Q: The target is odorant binding protein C19 from Tenebrionidae: MSKTVFIFVIFFYLDFYATGDESVYLSNHEACVKLSGVDETLLETIYEGDVFEDMKFKTYIHCFFKKSGFQDENGVMHFDAIKSSFHKDFSQTENIDKTITECEEKKLNGESALETAFLHFKCFMGEL

The starting nanobody, numbered sequentially rather than by an antibody scheme, is: QVQLQESGGGTVQPGGSLKLSCSAAPEFPLSKFSIGWFRQAPGQEREFVAGIRKNDGDTYYADSVKGRFTISRDNAMNAVYLQMNSVKAEDTAVYYCAASVMYFIGTRPEDYQYWGQGTQVTVSS

Co-folded model of the target and the binder:
């Protein structure tokens, strides 16, 4: 199993040797796996480019976004927080910022905060 | 697992052209991955050359190759190409094709999960 599965699933960096924000994301990941009951082996298949319409996975994404500050209690996405997490992991910020802004401009809104989180996850993965 | 295969490397004179190919088995459609070309010259670190974003095919180039190299994708052939024009001595390197599940085009080797074996490009008179 590649460690990049964990990085990709949350696309906001998980590092076993994390310092500061990175260790928070690992803690959030672990808490949200437990809360959602998502099968971690399902998370591994995301490397094959598929995004699953699984309710446990959607619950995981929603949980992770809330705990990480990417979505607030009213279901509103915080795109600046999302961009900041990527900047810690990637040296080329203009390409990343463009992609996040493209998703922001789509004005994605689901029937619930959970669906809104999942729509944004799909957009960030290029799966809309 | 995704297995990438580069081809098209060889010797080319300065100012010449060369086309590199990156392919994969049909069960791994490359349109579902962001594809990057990297290169490594002797004694140097692996560096980003060009990338093509999954699904929509938006492209991004390193400054050193802008206007000379073109990355493209052919979904019917399940292949990604690097057209190298106006080549220079500093383009001599092993060229690697890499794939990422991330939507944006990363410029670090760590951003890519799958790698080919590399193909040698030598620019010499």
């Amino acid at each position: 199993m590649s460690k990049t599965v964990f990085i990709f699933v949350i696309f906001f960096y998980l590092d076993f040797y994390a310092t500061g924000d990175e260790s928070v994301y690992l803690s959030n990941h672990e808490a949200c796996v437990k809360l959602s009951g998502v099968d971690e082996t399902l998370l591994e298949t995301i490397y094959e480019g598929d995004v699953f319409e699984d309710m446990k996975f959607k619950t995981y994404i929603h949980c992770f976004f809330k705990k990480s500050g990417f979505q607030d209690e009213n279901g509103v996405m915080h795109f600046d927080a999302i961009k900041s997490s990527f900047h810690k992991d990637f040296s080329q910020t203009e390409n990343i910022d463009k992609t996040i802004t493209e998703c922001e401009e789509k004005k994605l809104n689901g029937e619930s905060a959970l669906e809104t989180a999942f729509l944004h996850f799909k957009c960030f993965m290029g799966e809309l | 697992q995704v297995q990438l295969q580069e081809s098209g490397g060889g010797t080319v004179q300065p100012g010449g052209s060369l086309k590199l190919s990156c392919s994969a088995a049909p069960e791994f459609p490359l349109s579902k991955f962001s594809i990057g070309w990297f290169r490594q010259a002797p004694g140097q670190e692996r560096e980003f050359v060009a990338g093509i974003r999954k699904n929509d095919g938006d492209t991004y180039y390193a400054d050193s190759v802008k206007g000379r190299f073109t990355i493209s994708r052919d979904n019917a052939m399940n292949a990604v190409y690097l057209q190298m024009n106006s080549v220079k001595a500093e383009d001599t390197a092993v060229y690697y094709c890499a794939a990422s599940v991330m939507y944006f085009i990363g410029t670090r080797p760590e951003d890519y999960q799958y790698w080919g074996q590399g193909t040698q490009v030598t620019v010499s008179s």

A: All structures and binding changes here are computed, and none is confirmed by measurement.

Q: The first trial makes Y60R and Y114E. Binder Y60, in CDR2, hydrogen-bonds to and rests against target Q92; Y114, in CDR3, has no steady contact. Is the prediction stronger binding, weaker binding or no change?

A: Weaker, with no reliable pose. Exchanging two aromatic rings for charges may cost packing, but their effects cannot be separated. The starting design remains the baseline.

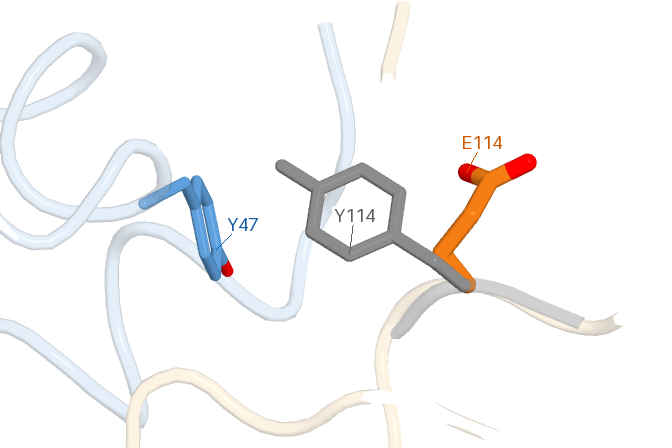
Y114E overlaid on the baseline pose near target Y47, with the old side chain gray, the new one orange and target residues blue. Dashes in these pictures mark polar contacts in a single prediction; the text counts only contacts that most of the models share.

Q: Next are K54F and R108H. In CDR2, K54 pairs with target E127 and hydrogen-bonds to the M125 backbone; in CDR3, R108 leans on target F90. Is this variant predicted to bind more strongly or more weakly?

A: More weakly, and its placement is uncertain. Phenylalanine can make neither of lysine's polar bonds, a plausible cause, though R108H may contribute.

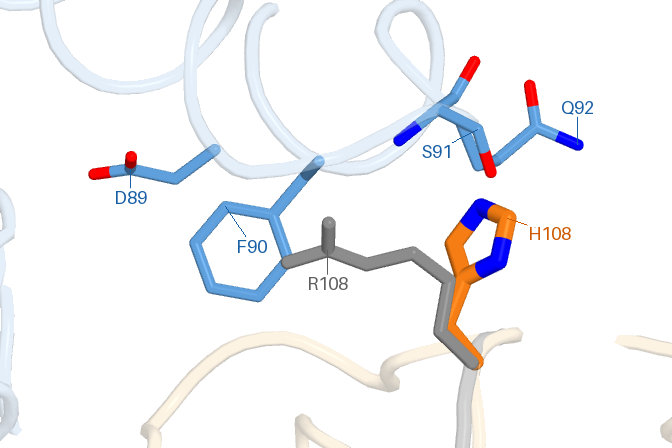
R108H overlaid on the baseline pose, with target D89, F90, S91 and Q92.

Q: Now F33R and F104V. F33, in CDR1, has no steady contact, while F104, in CDR3, sits against target F86, F90, I96 and T99. Do these replacements disrupt the predicted association?

A: No, it is about unchanged, so neither is kept. R33 grazes target E48. V104 keeps I96 and T99 but exchanges F86 and F90 for F12 and N95, and binder M102 also reaches F12. The new packing may offset the lost ring.

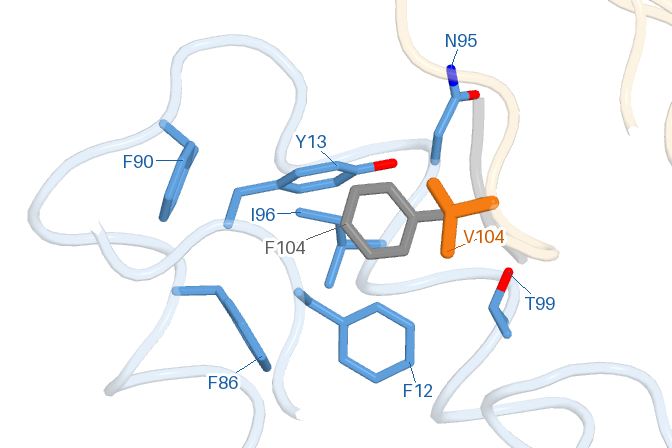
F104V with target F12, F86, F90, N95, I96 and T99.

Q: How does N55L with R108Q fare in the prediction? Binder N55, in CDR2, hydrogen-bonds to the target's G126 backbone, and R108 lies against F90.

A: It fares worse, with no dependable pose. Leucine's side chain cannot hydrogen-bond, which may matter beside exposed backbone, but the shorter, neutral Q108 could share the blame.

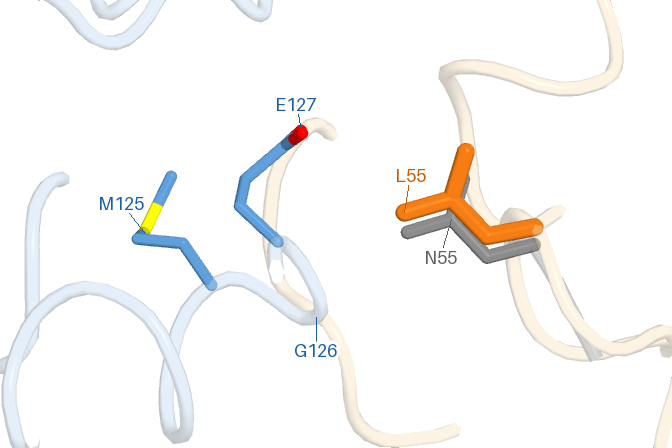
N55L with target M125, G126 and E127.

Q: Take S100N and Y103R, both in CDR3. S100 has no steady contact; Y103 lies against target T99, F124, M125 and G126. Does predicted binding go down?

A: No, it rises greatly, and this becomes the baseline. R103 forms a salt bridge with target E102, makes backbone hydrogen bonds with T99 and F124, and still touches G126. Binder V101 gains target M125, and Y114 bonds to the target's Y47 backbone. The added polar bonds probably help, although N100, still without a steady contact, could be shaping the loop.

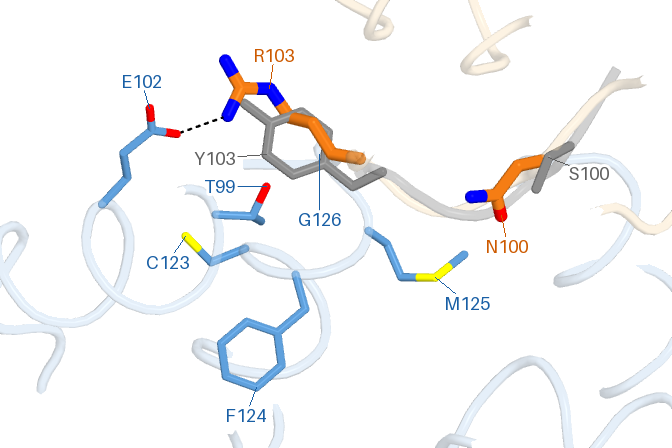
Y103R and S100N with target T99, E102, F124, M125 and G126.

Q: K32, in CDR1, now pairs with target D50. R53, in CDR2, pairs with target E102 and hydrogen-bonds to T99, near the like-charged K98. Could K32I and R53Q cost the binder some predicted grip?

A: Yes, a great deal, leaving no trustworthy pose. Both replacements remove a positive charge facing an acidic residue, so the lost salt bridges are the likely cause.

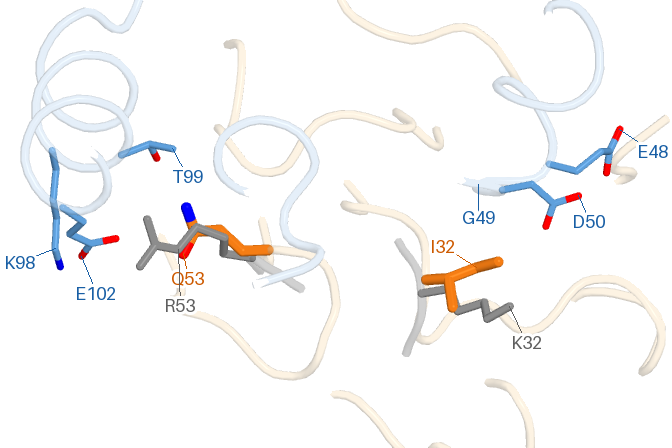
R53Q and K32I with target D50, K98, T99 and E102.

Q: Consider K32R and I105L. K32 has its salt bridge to target D50; I105, in CDR3, touches target N95 and bonds to it through its own backbone. Stronger, weaker or unchanged in the prediction?

A: Much weaker, with the placement unresolved. The old contacts do not explain this, since both charge and hydrophobicity are preserved. Side-chain shape may matter at either position.

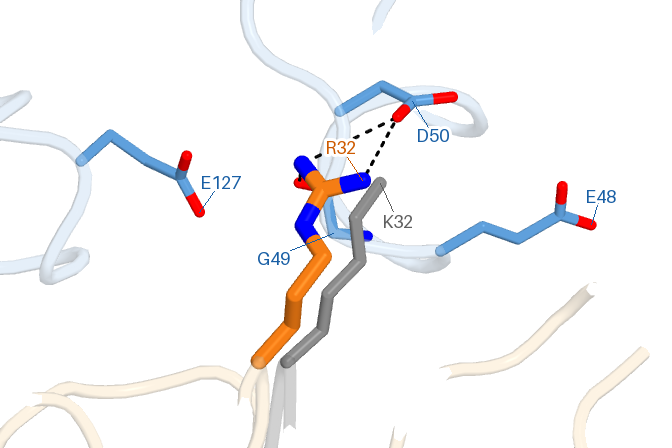
K32R with target E48, G49, D50 and E127.

Q: What about R103T and Y114H? R103 has the salt bridge to target E102 and backbone bonds with T99 and F124; Y114 bonds to the target's Y47 backbone. Is the expected binding stronger or weaker?

A: Neither, it is about on par, and the baseline stands. T103 loses the salt bridge but keeps both backbone bonds, adds another bond to F124 and nestles against F124 and M125. H114 keeps the Y47 bond and adds packing there. The salt bridge therefore seems replaceable when other contacts compensate.

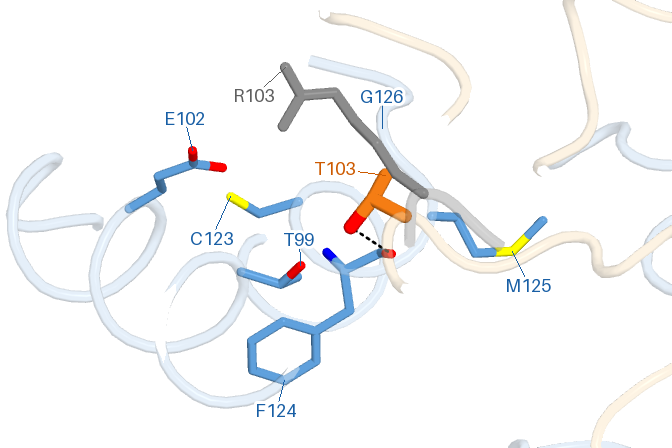
R103T with target T99, E102, F124, M125 and G126.

Q: F104 currently contacts target F86 and I96, and Y114 bonds to the target's Y47 backbone. Do F104I and Y114L disrupt the modelled association?

A: Yes, severely, and no convincing pose emerges. Leucine lacks the hydrogen-bonding side chain that tyrosine and histidine offer. Isoleucine may also fit poorly, although the earlier valine variant suggests that 104 need not always be aromatic.

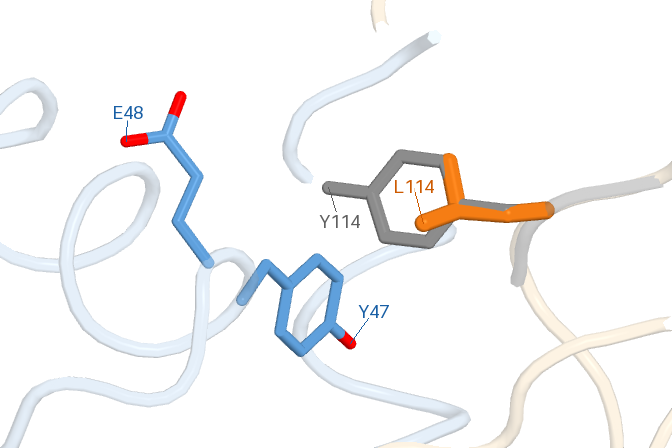
Y114L overlaid on the baseline pose, with target Y47 and E48.

Q: R53 bonds to target T99 and E102, while T107, in CDR3, only brushes target Q92 and N95. How is R53K with T107V predicted to fare?

A: Far worse, without a reliable pose. Lysine keeps the charge but may not span both partners as arginine's broad guanidinium group can. Both trials replacing R53 go badly, though each includes another replacement, here one that removes a hydroxyl.

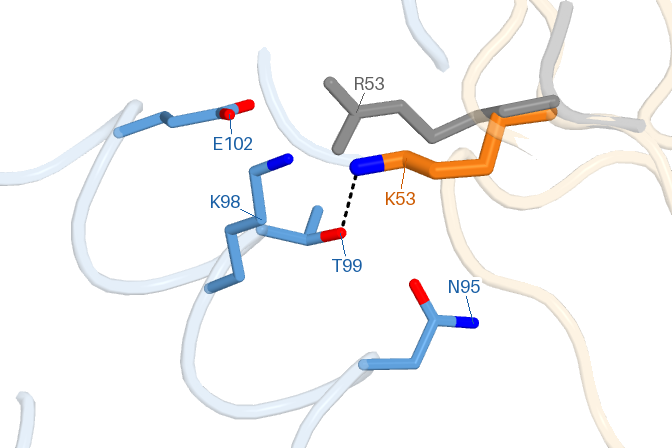
R53K with target N95, K98, T99 and E102.

Q: Next come D58L and E110N. D58, in CDR2, forms a salt bridge with target K98; E110, in CDR3, has no steady contact. Does computed binding drop?

A: No, it stays roughly level, and neither is carried forward. L58 rests against K98, N110 touches target Y13, and binder V101 reaches target I10. Packing may make up for the lost charge pair.

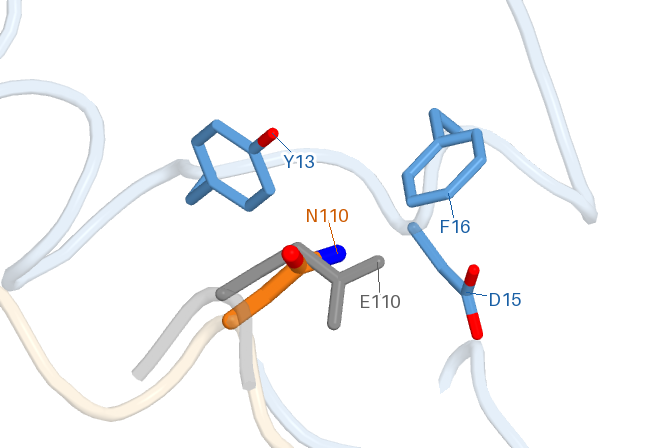
E110N with target Y13, D15 and F16.

Q: F28, in CDR1, has no steady contact, and R108 now just grazes target Y13. Could F28K and R108N loosen the predicted grip?

A: No, it tightens, giving a new baseline. K28 forms a salt bridge with target E48, which also bonds to the backbone of binder Q1. N108 lightly touches target F90 and S91, and binder Y60 switches its hydrogen bond from target E94 to Q92. The new charge pair is the likeliest contributor, though it is not tested alone.

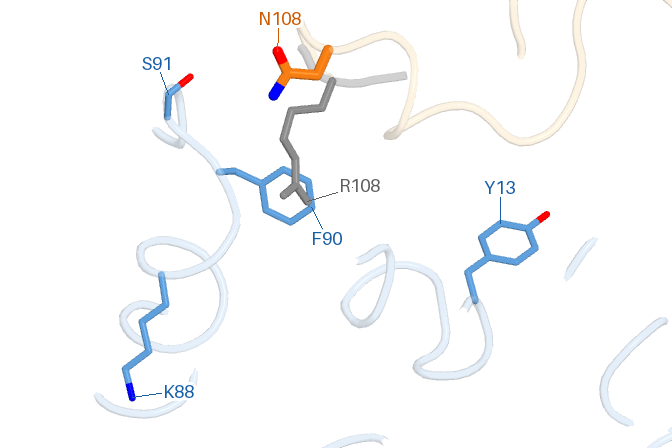
R108N with target Y13, K88, F90 and S91.

Q: In this baseline, F33 rests on target E48, and Y114 skims target Y47 and E48. Do F33E and Y114H give stronger, weaker or unchanged predicted binding?

A: Much weaker, with no settled pose. Glutamate at 33 would put a negative charge beside E48, suggesting repulsion. Y114H appears earlier in a variant that holds level, which also points toward F33E, although the baseline differs.

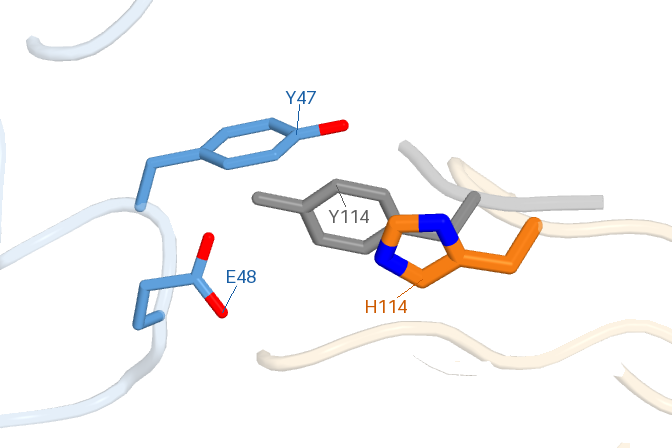
Y114H with target Y47 and E48.

Q: Now F104W and D111L, both in CDR3. F104 here contacts only target I96, and D111 hardly reaches target F90. Is the variant predicted to be stronger or weaker?

A: Stronger, and it becomes the baseline. W104 contacts target F11, F86, I96, T99 and F124, while L111 lies against F86 and F90. A larger ring and a nonpolar replacement for aspartate probably cover this hydrophobic patch better, outweighing the lost hydrogen bonds from binder Y60 to Q92 and I105 to N95.

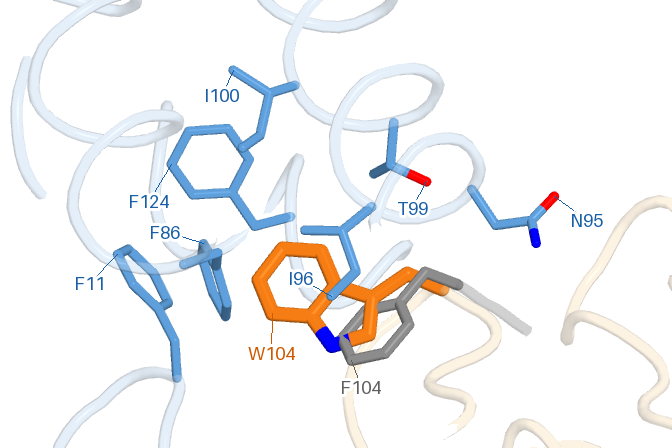
F104W with target F11, F86, I96, T99 and F124.

Q: K28 pairs with target E48, and N55 bonds to the target's G126 backbone. Do K28F and N55D disrupt the predicted association?

A: Yes, sharply. F28 only grazes E48, and D55 touches G126 without the hydrogen bond. Binder Q1 and R103 also lose their backbone bonds to target E48 and T99. Losing the salt bridge probably hurts, as may replacing asparagine's donor group with a negative charge near target E127.

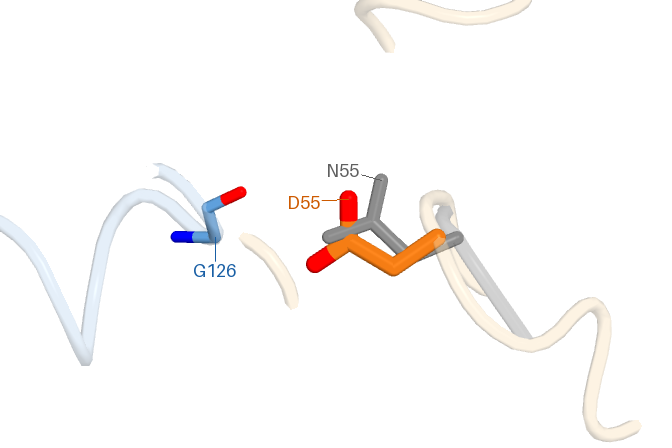
N55D with target G126.

Q: W104 sits among target F11, F86, I96, T99 and F124, and E110 makes a backbone-to-backbone bond with target Y13. How does W104Y with E110Y fare in the prediction?

A: It fares worse, so the baseline stays. Y104 keeps F86 and I96 and bonds to the target's I10 backbone, but loses the other packing. Y110 exchanges its backbone bond for contact with target Y13, F16 and Y17, and binder I105 leaves target N95. The smaller, more polar ring at 104 may cover the patch less well, though E110Y could contribute.

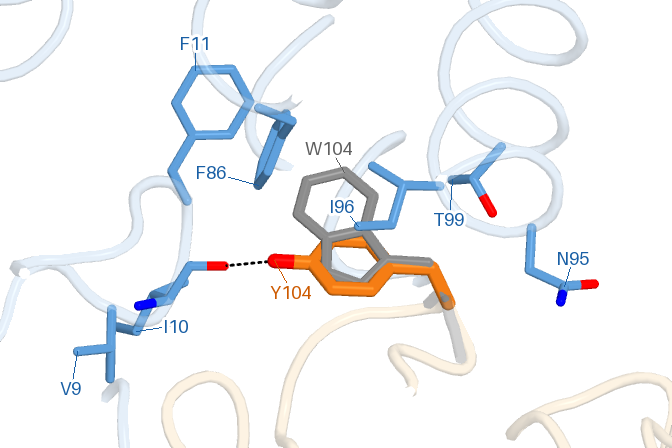
W104Y with target I10, F11, F86, I96 and T99.

Q: Which design is best overall?

A: The one carrying F28K, S100N, Y103R, F104W, R108N and D111L. It is predicted to bind far better than the start, with a confidently modelled interface: QVQLQESGGGTVQPGGSLKLSCSAAPEKPLSKFSIGWFRQAPGQEREFVAGIRKNDGDTYYADSVKGRFTISRDNAMNAVYLQMNSVKAEDTAVYYCAANVMRWIGTNPELYQYWGQGTQVTVSS

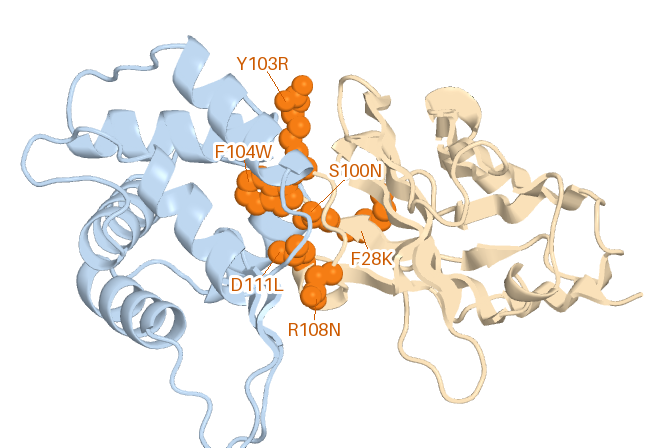
The whole final complex, with the target pale blue, the binder pale orange and side chains that differ from the start as orange spheres.

Q: What does this target want from a binder?

A: The predictions favor a hydrophobic CDR3 surface flanked by positive charges. Binder W104 and L111, with V101 and M102, cover the target's nonpolar residues, including F8, F11, F86, F90, I96 and F124. Position 103 bonds through its backbone to target T99 and F124, with either arginine or threonine.

Around them, the favored pairs are binder K28 with target E48, K32 with D50, R53 with E102 and T99, and K54 with E127, plus a hydrogen-bond donor at binder 55 for the target's G126 backbone. The salt bridge from binder D58 appears more dispensable.

Because every trial makes two replacements, individual roles remain inferences. Still, the predictions argue against acidic residues at binder 33 or 55, removing the positive charges at 28, 32, 53 or 54, and assuming that lysine and arginine are interchangeable.